The target is a DUF6099 family protein from Streptomycetaceae.

Target sequence: MEALRLIRSTRHALTQARSVPEVLVEAWQACALTEAVGGHLALHGEEALRAGAQLLAEAGGHAGGCLDRPPDDWTGFGRAARLTELAEPGAVLRELRGLIHEVAEALIIVACGADTEALYWQCIDAVDAAAECKDAVTELLRTLHEEPDRDRDPDPDLVPDPDPDPAEPPERAAPVTVTLQPPCPG

Starting minibinder sequence: DKKKKKESEAQIEKYKKELKEYQGEIAEIVESKDPDKAEELMEEIEDFLKEVKDFKKKHHDDSPELKRLIMQIEGLIKIAKWIREEILEEKRNQ

Structure prediction before any mutation:
């Protein structure tokens, strides 16, 4: 399966998670996908990406190690095991960075409500590892020249679409709200 | 003496409530992305940690409840630092 579809599926599942176990499962899936994307780029991608891709794979594996692997009978299989194709590295890496960011925010919310020390520190350690993943993705995007340079002032003519509805595309991470405590019955 | 023990337990319960309020403020900042508020909250939580540690030292309280509370506050400081760095990074990239 193509990486972009797997990442988008995981982002959607994370927005649908309604309990701590569901959030933790999707966070683990995201870390496994991060590892798999890094591994795929290191093995099959451009030579210039190899070192950064290996770093990304290691960071993803470490982040997944901070989380408990879901029981085999809960999800059955990780989405990362289905990864066979990575068509557009820049698009995949941008989508992955969005997923990692949303995972970190969800884990922060879980940590803030944690009832046990084990869960609390598990989430905090996973957030630290997710930050490393996000940094590794950003460096890969810089290597691909797909990360904006802060020193390069965007030309006012950079908008080739003179009528783009800026229809709120900054929803890149904004709609991810993990609600762990919705009291259904009134 | 037993009254002093009860007052100590009541104070720990107040600290637990205060921790819960900080946890809620962190959740709000995750959504609002306000860097000045993130900085203020981090400083407030650091001051809170100092107050709880001073209380523990002054009362020689080695209870698991108080130790757990201190750990949780230390974790919140770590989270607040992460949120601040993320917000500042986003502003620099805009």
């Amino acid at each position: 399966m193509e990486a972009l579809r797997l990442i988008r599926s995981t982002r959607h599942a994370l927005t649908q998670a309604r309990s701590v176990p569901e959030v933790l499962v999707e966070a683990w899936q995201a870390c496994a996908l991060t590892e798999a994307v890094g591994g795929h780029l290191a093995l099959h991608g451009e030579e210039a990406l190899r070192a950064g891709a290996q770093l990304l794979a290691e960071a993803g594996g470490h982040a997944g190690g901070c989380l408990d692997r879901p029981p085999d009978d809960w999800t059955g299989f990780g989405r990362a095991a289905r990864l066979t194709e990575l068509a557009e590295p820049g698009a995949v890496l941008r989508e992955l960075r969005g997923l990692i960011h949303e995972v970190a925010e969800a884990l922060i919310i879980v940590a803030c409500g944690a009832d046990t020390e084990a869960l609390y520190w598990q989430c905090i350690d996973a957030v630290d590892a997710a930050a490393e993943c996000k940094d590794a993705v950003t460096e890969l995007l810089r290597t691909l020249h797909e990360e904006p340079d802060r020193d390069r002032d965007p030309d006012p003519d950079l908008v080739p679409d003179p009528d783009p509805d800026p229809a709120e595309p900054p929803e890149r991470a904004a709609p991810v709200t993990v609600t762990l405590q919705p009291p259904c019955p009134g | 003496d037993k009254k002093k023990k009860k007052e100590s337990e009541a104070q720990i319960e107040k600290y637990k409530k205060e921790l819960k309020e900080y946890q809620g403020e962190i959740a709000e900042i995750v959504e609002s992305k306000d860097p000045d508020k993130a900085e203020e909250l981090m400083e407030e939580i650091e001051d809170f940690l100092k107050e709880v540690k001073d209380f523990k030292k002054k009362h020689h309280d080695d209870s698991p409840e108080l130790k757990r509370l201190i750990m949780q506050i230390e974790g919140l400081i770590k989270i607040a630092k992460w949120i601040r760095e993320e917000i500042l990074e986003e502003k620099r990239n805009q």

All structures and effects on binding are computed predictions, and none has been tested by experiment.

Step 1 makes V30Y, K33M and G75A in the binder. Val30, on helix 1, rests against target Glu105, loop residue Lys33 bonds to target His101 and Glu105, and the Gly75 backbone in helix 3 hydrogen-bonds to target Tyr120. The combination is predicted to be severely damaging, so the starting design remains the current lead. No reliable binding pose emerges. A lost salt bridge or crowding by the larger side chains could be responsible.

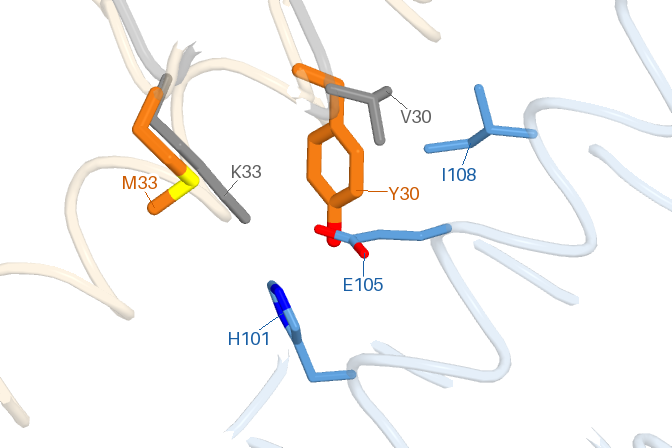
V30Y and K33M overlaid on the earlier pose near target His101, Glu105 and Ile108, with old side chains gray, new ones orange and target residues blue. In every panel, a dashed line is a polar contact in that particular model; the description keeps to bonds found in a majority of the models.

Step 2 pairs Q11K in helix 1 with M71E in helix 3. Gln11 has no stable contact with the target, while Met71 lies against target Glu117 and Trp121. The pair is predicted to be strongly advantageous, and both substitutions enter the current lead. The binder shifts: Glu71 retains only the Trp121 contact, Lys11 still has no regular partner, and binder Trp82 leaves target Val127. These contacts do not explain the gain, and neither substitution can be credited alone.

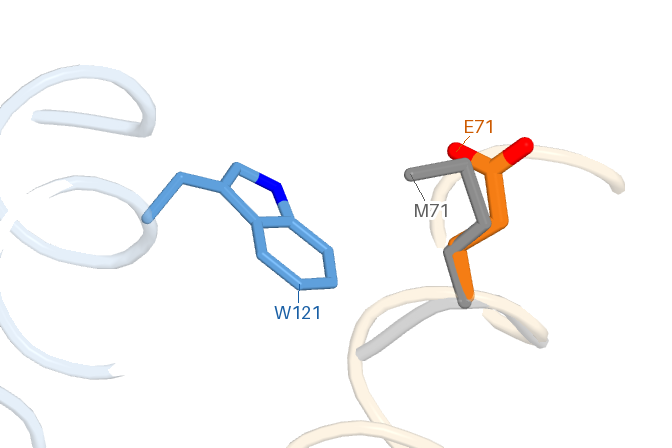
M71E beside target Trp121, with the old binder overlaid on the new pose.

Step 3 tries Q23M, L76Q and E86V. Gln23, on helix 1, touches target Cys112. On helix 3, Leu76 grazes target Cys112 and Tyr120, while Glu86 hydrogen-bonds to target His101 and forms a salt bridge with Lys134. The set is predicted to be highly damaging and is dropped. In a shifted pose, Met23 meets Cys112 and Tyr120, Gln76 hydrogen-bonds to Tyr120, and Val86 merely rests on His101. Losing the polar interactions of Glu86 may outweigh the new contacts.

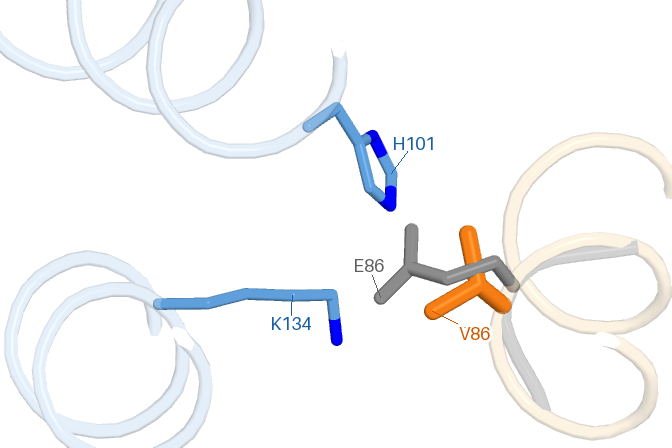
E86V with target His101 and Lys134.

Step 4 combines L76F, W82R and E86A along helix 3. Leu76 and Glu86 have the partners just described, and Trp82 covers target Ala104, Ile108 and Ala131. The result is predicted to be severely damaging, and the current lead stands. The variant cannot be placed with confidence. Arginine is probably a poor replacement for a broad aromatic ring on this nonpolar patch, though the Lys134 salt bridge is removed at the same time.

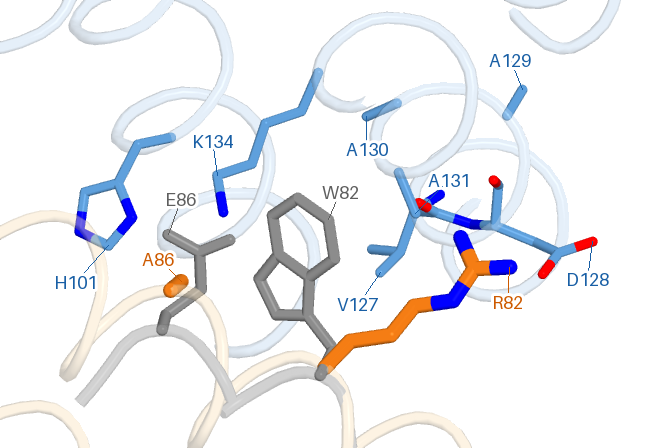
W82R and E86A overlaid on the earlier pose near target His101, Val127, Ala131 and Lys134.

Step 5 introduces L76V and E89F, both in helix 3. Leu76 brushes target Cys112 and Tyor120's ring region only lightly, and Glu89 just reaches target Lys134. This pair is predicted to be very damaging and is discarded. With no dependable pose, the cause is unclear. Branched valine favors helices less than leucine does, and phenylalanine removes a negative charge near Lys134, so either could contribute.

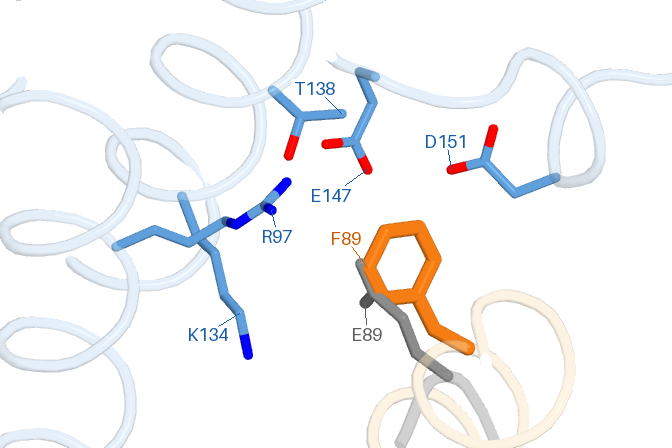
E89F with target residues including Arg97, Lys134 and Thr138.

Step 6 makes R68F, I79L and E89L in helix 3. Arg68 forms a salt bridge with target Glu117, Ile79 sits against target Ile108 and Ile124, and Glu89 skims Lys134. Together they are predicted to be severely damaging, and none is kept. No convincing complex forms in the model. Leucine preserves the hydrophobicity of Ile79 but changes its shape, which might spoil the fit, although the two lost charges are also candidates.

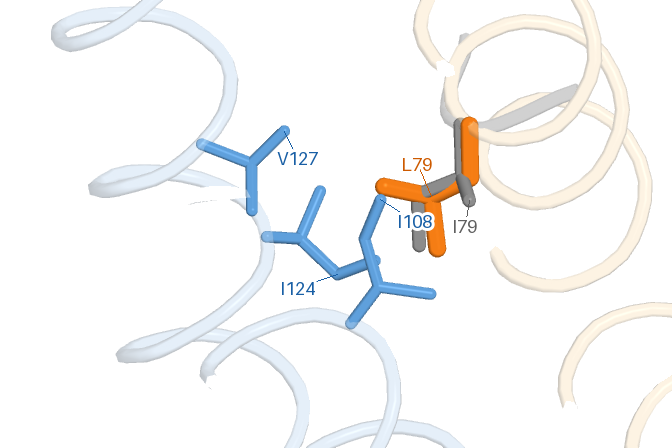
I79L overlaid on the earlier pose among target Ile108, Ile124 and Val127.

Step 7 tests Q23N, V30F and E89P. Gln23 contacts target Cys112, Val30 lies against target Glu105 and Ile109, and Glu89 has only its glancing contact with Lys134. The variant is predicted to be highly damaging and is set aside. Its pose is uncertain. Phenylalanine may be too bulky for the valine site, and proline, lacking a backbone hydrogen-bond donor, may disrupt the end of helix 3.

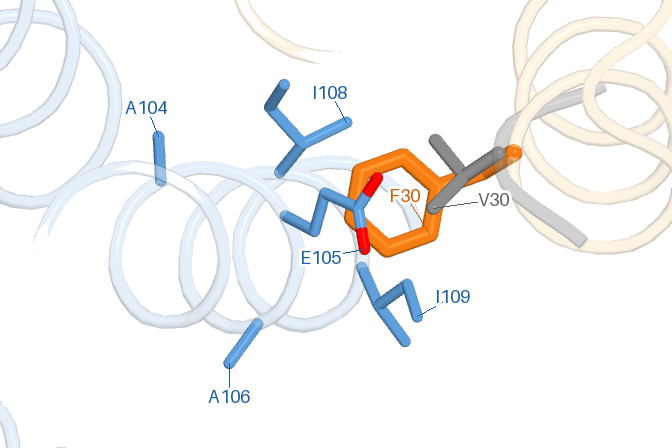
V30F overlaid on the earlier pose near target Glu105, Ile108 and Ile109.

Step 8 is the single substitution Q72M in helix 3. Gln72 leans on target Tyr120 and Trp121, and its backbone hydrogen-bonds to Tyr120. The change is predicted to be advantageous and joins the current lead. The pose shifts, with Met72 keeping those interactions and also reaching target Glu117. A flexible, nonpolar side chain probably suits the two aromatic rings better than an amide, which is costly to withdraw from water.

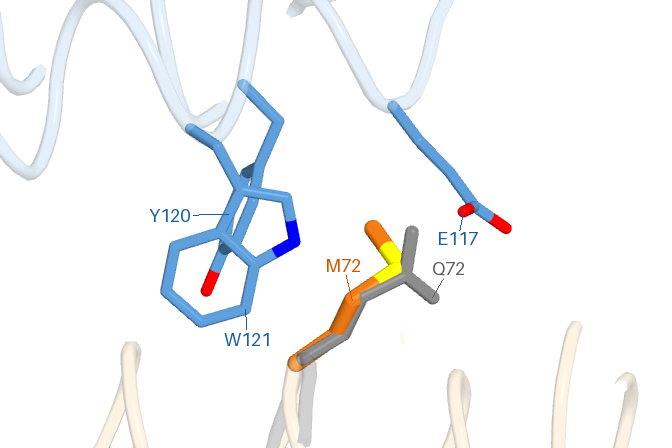
Q72M with target Glu117, Tyr120 and Trp121, the old binder overlaid on the new pose.

Step 9 changes two neighbors with G75Q and L76K. Gly75 makes faint contact with target Tyr120, Trp121 and Ile124, while Leu76 now rests on Tyr120 and hydrogen-bonds to it through the backbone. The pair is predicted to be severely damaging, leaving the current lead unchanged. No trustworthy pose is found. Glycine may allow a close approach that glutamine blocks, and lysine may bring a charge into a largely nonpolar spot.

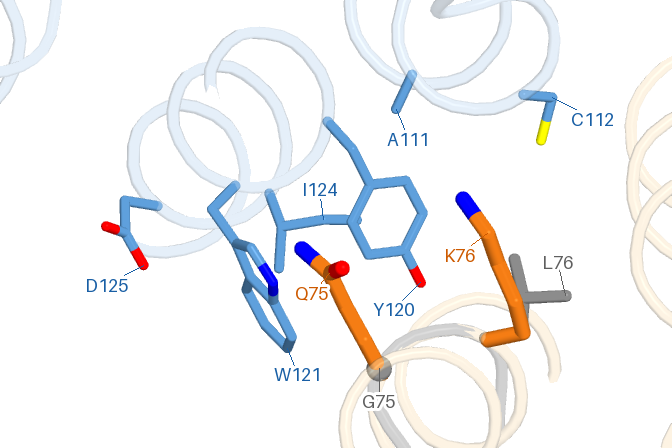
G75Q and L76K overlaid on the earlier pose near target Cys112, Tyr120, Trp121 and Ile124.

Step 10 applies V30D, I79N and W82A. Val30 touches target Glu105 and Ile109, Ile79 meets target Ile108, Ile124 and Val127, and Trp82 covers target Ala104 and Ile108. The trio is predicted to be very damaging and is rejected. The binder adopts a different pose, in which Asp30 pairs with target Arg82, Asn79 contacts that arginine and hydrogen-bonds to the backbone of target Ala81, and binder Ala82 touches target Phe77. Stripping away so much hydrophobic surface probably removes the basis for occupying the original site.

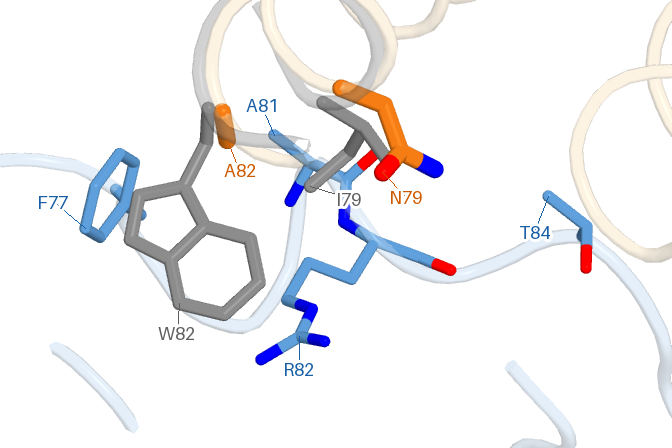
I79N and W82A near target Phe77, Ala81 and Arg82, with the old binder overlaid on the new pose.

Step 11 brings E25G in helix 1 together with K78R and K81N in helix 3. Glu25 and Lys81 have no consistent target partners, and Lys78 only just reaches target Asp128. The set is predicted to be advantageous, and all three pass into the current lead. Arg78 forms a salt bridge with Asp128, while binder Val30 gains target Ile108 and binder Trp82 regains target Ala131. Arginine's longer reach and broad charged group offer a plausible reason, but its effect is not isolated.

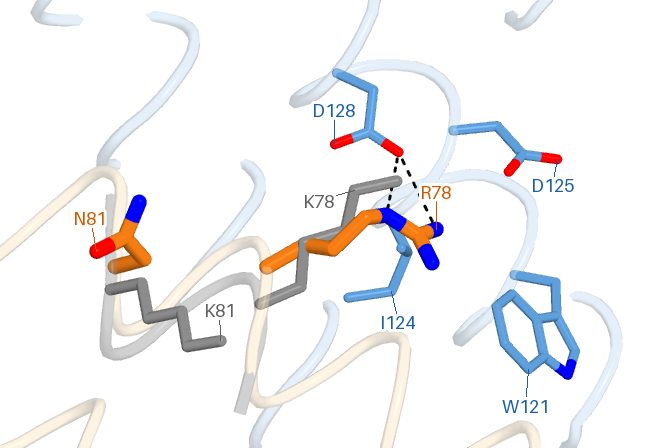
K78R and K81N with target Trp121, Ile124, Asp125 and Asp128.

Step 12 makes I83V, shortening a helix 3 side chain that rests on target Ile108. It is predicted to be tolerated, with essentially no change, and the current lead keeps isoleucine. Val83 scarcely reaches Ile108. Binder Val30 also loses Ile108, and binder Trp82 trades target Ala131 for Glu105. The contact made by the extra carbon at position 83 appears dispensable.

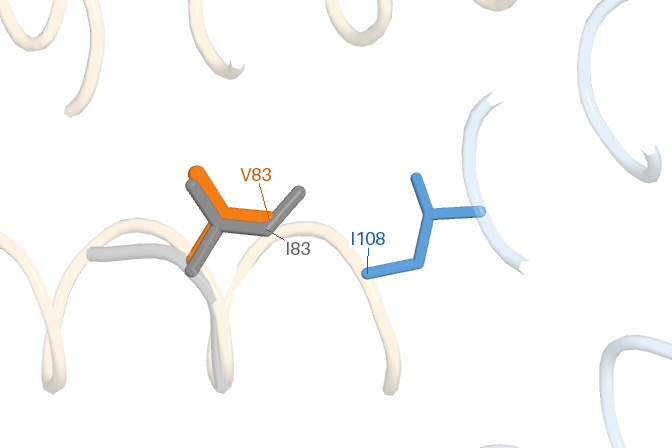
I83V beside target Ile108.

Step 13 couples Q23S with E44K. Gln23 now hydrogen-bonds to the backbone of target Ala111 and touches Cys112, whereas Glu44, on helix 2, has no lasting target contact. The pair is predicted to be severely damaging and is not retained. Ser23 still touches Cys112, but the hydrogen bond is gone, and Lys44 finds no partner. As the pose shifts, binder Ala27 meets Cys112, Val30 leaves target Ile108, and Leu76 loses its backbone bond to target Tyr120. Serine may be too short to secure helix 1, though an indirect effect of the charge reversal remains possible.

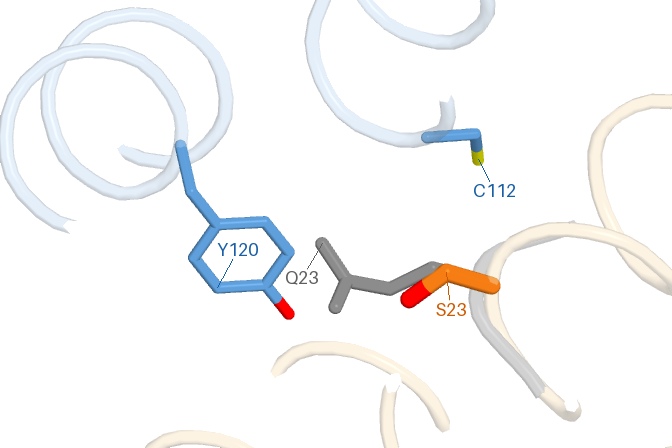
Q23S near target Cys112 and Tyr120, with the old binder overlaid on the new pose.

Step 14 tries E31Q and R68L. Glu31, on helix 1, makes no persistent target contact, and Arg68 pairs with target Glu117. The substitutions are predicted to be tolerated, offering no clear gain, so neither is adopted. Gln31 grazes target Ile109, Thr177 and Val178, and Leu68 lies against Glu117. Binder Gln23 loses its bond to target Ala111, and Met72 no longer reaches Glu117. Packing may compensate for the missing salt bridge, and the Gln23 hydrogen bond seems not to be essential by itself.

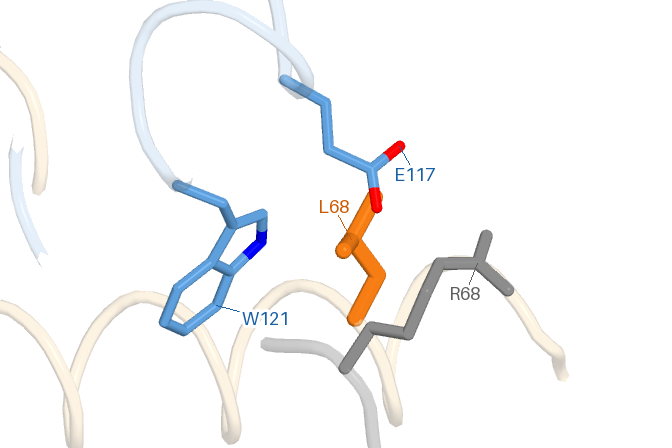
R68L with target Glu117 and Trp121.

Step 15 makes I26E in helix 1, where Ile26 sits against target Cys112. The substitution is predicted to be damaging, and isoleucine stays. Glu26 has no stable partner and the binder shifts. Binder Lys20 loses its hydrogen bond to the backbone of target Ala114, Gln23 moves from target Ala111 and Cys112 to Glu105, and binder Lys16 settles against target Cys112 and Tyr120. A carboxylate probably cannot replace the nonpolar contact that helps align this helix.

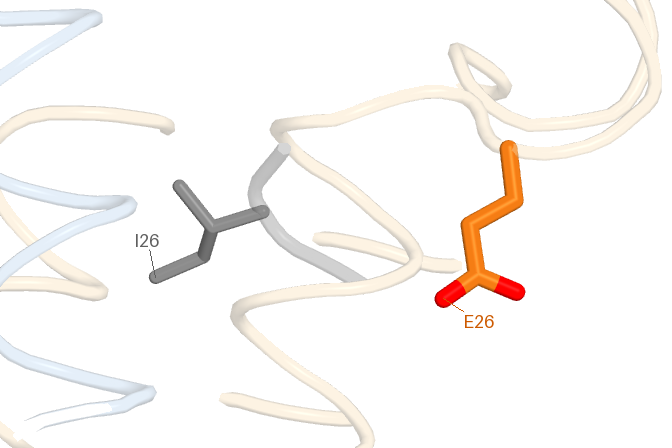
I26E with the old binder overlaid on the new pose and no target residue near enough to draw.

Step 16 reverses three charges with K33E, E71K and R78E. Lys33 and Arg78 form salt bridges with target Glu105 and Asp128, respectively, and Glu71 rests on target Trp121. The combination is predicted to be highly damaging and is dropped. No reliable pose remains. Repulsion between the new glutamates and the target's acidic residues is a likely cause, though the three effects cannot be separated.

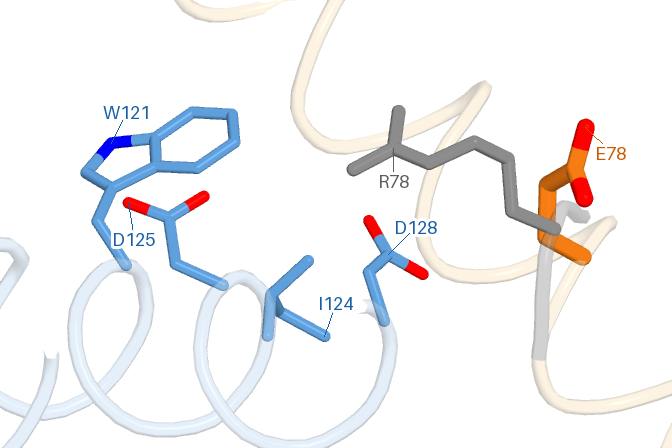
R78E with target Trp121, Ile124, Asp125 and Asp128.

The best design is the current lead from step 11, carrying Q11K, E25G, M71E, Q72M, K78R and K81N. Together these are predicted to be strongly advantageous relative to the start, and the interface is modeled with confidence.

Final sequence: DKKKKKESEAKIEKYKKELKEYQGGIAEIVESKDPDKAEELMEEIEDFLKEVKDFKKKHHDDSPELKRLIEMIEGLIRIANWIREEILEEKRNQ

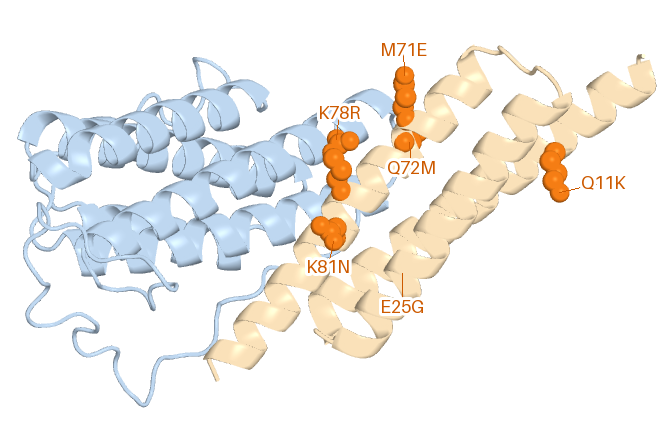
The whole final complex, with the target pale blue, the binder pale orange and side chains that differ from the start as orange spheres.

The predictions favor a binder with a hydrophobic center on helix 3. Binder Ile79 and Trp82 cover the patch formed by target Ala104, Ile108, Ile124 and Ala131, while position 83 accepts isoleucine or valine. Methionine at binder position 72, against target Tyr120 and Trp121, is the one gain traced to a single substitution. On helix 1, nonpolar Ile26 covers target Cys112 and compact Val30 meets target Glu105, Ile108 and Ile109, while Lys20 and Gln23 supply long polar side chains that reach the target backbone.

Around this center, the favored design matches charges: binder Lys33 with target Glu105, Arg78 with target Asp128, and Glu86 with target Lys134. Binder Arg68 pairs with target Glu117 but appears replaceable by leucine. Binder Glu71, against target Trp121, belongs to the largest predicted gain, although it arrives together with Lys11.

The models argue against a negative charge at binder position 26. Less directly, because those substitutions come in groups, they also disfavor stripping the hydrophobic center, reversing the charges that face target acids, enlarging Val30 or Gly75, and replacing Gln23, Leu76, Glu86 or Glu89.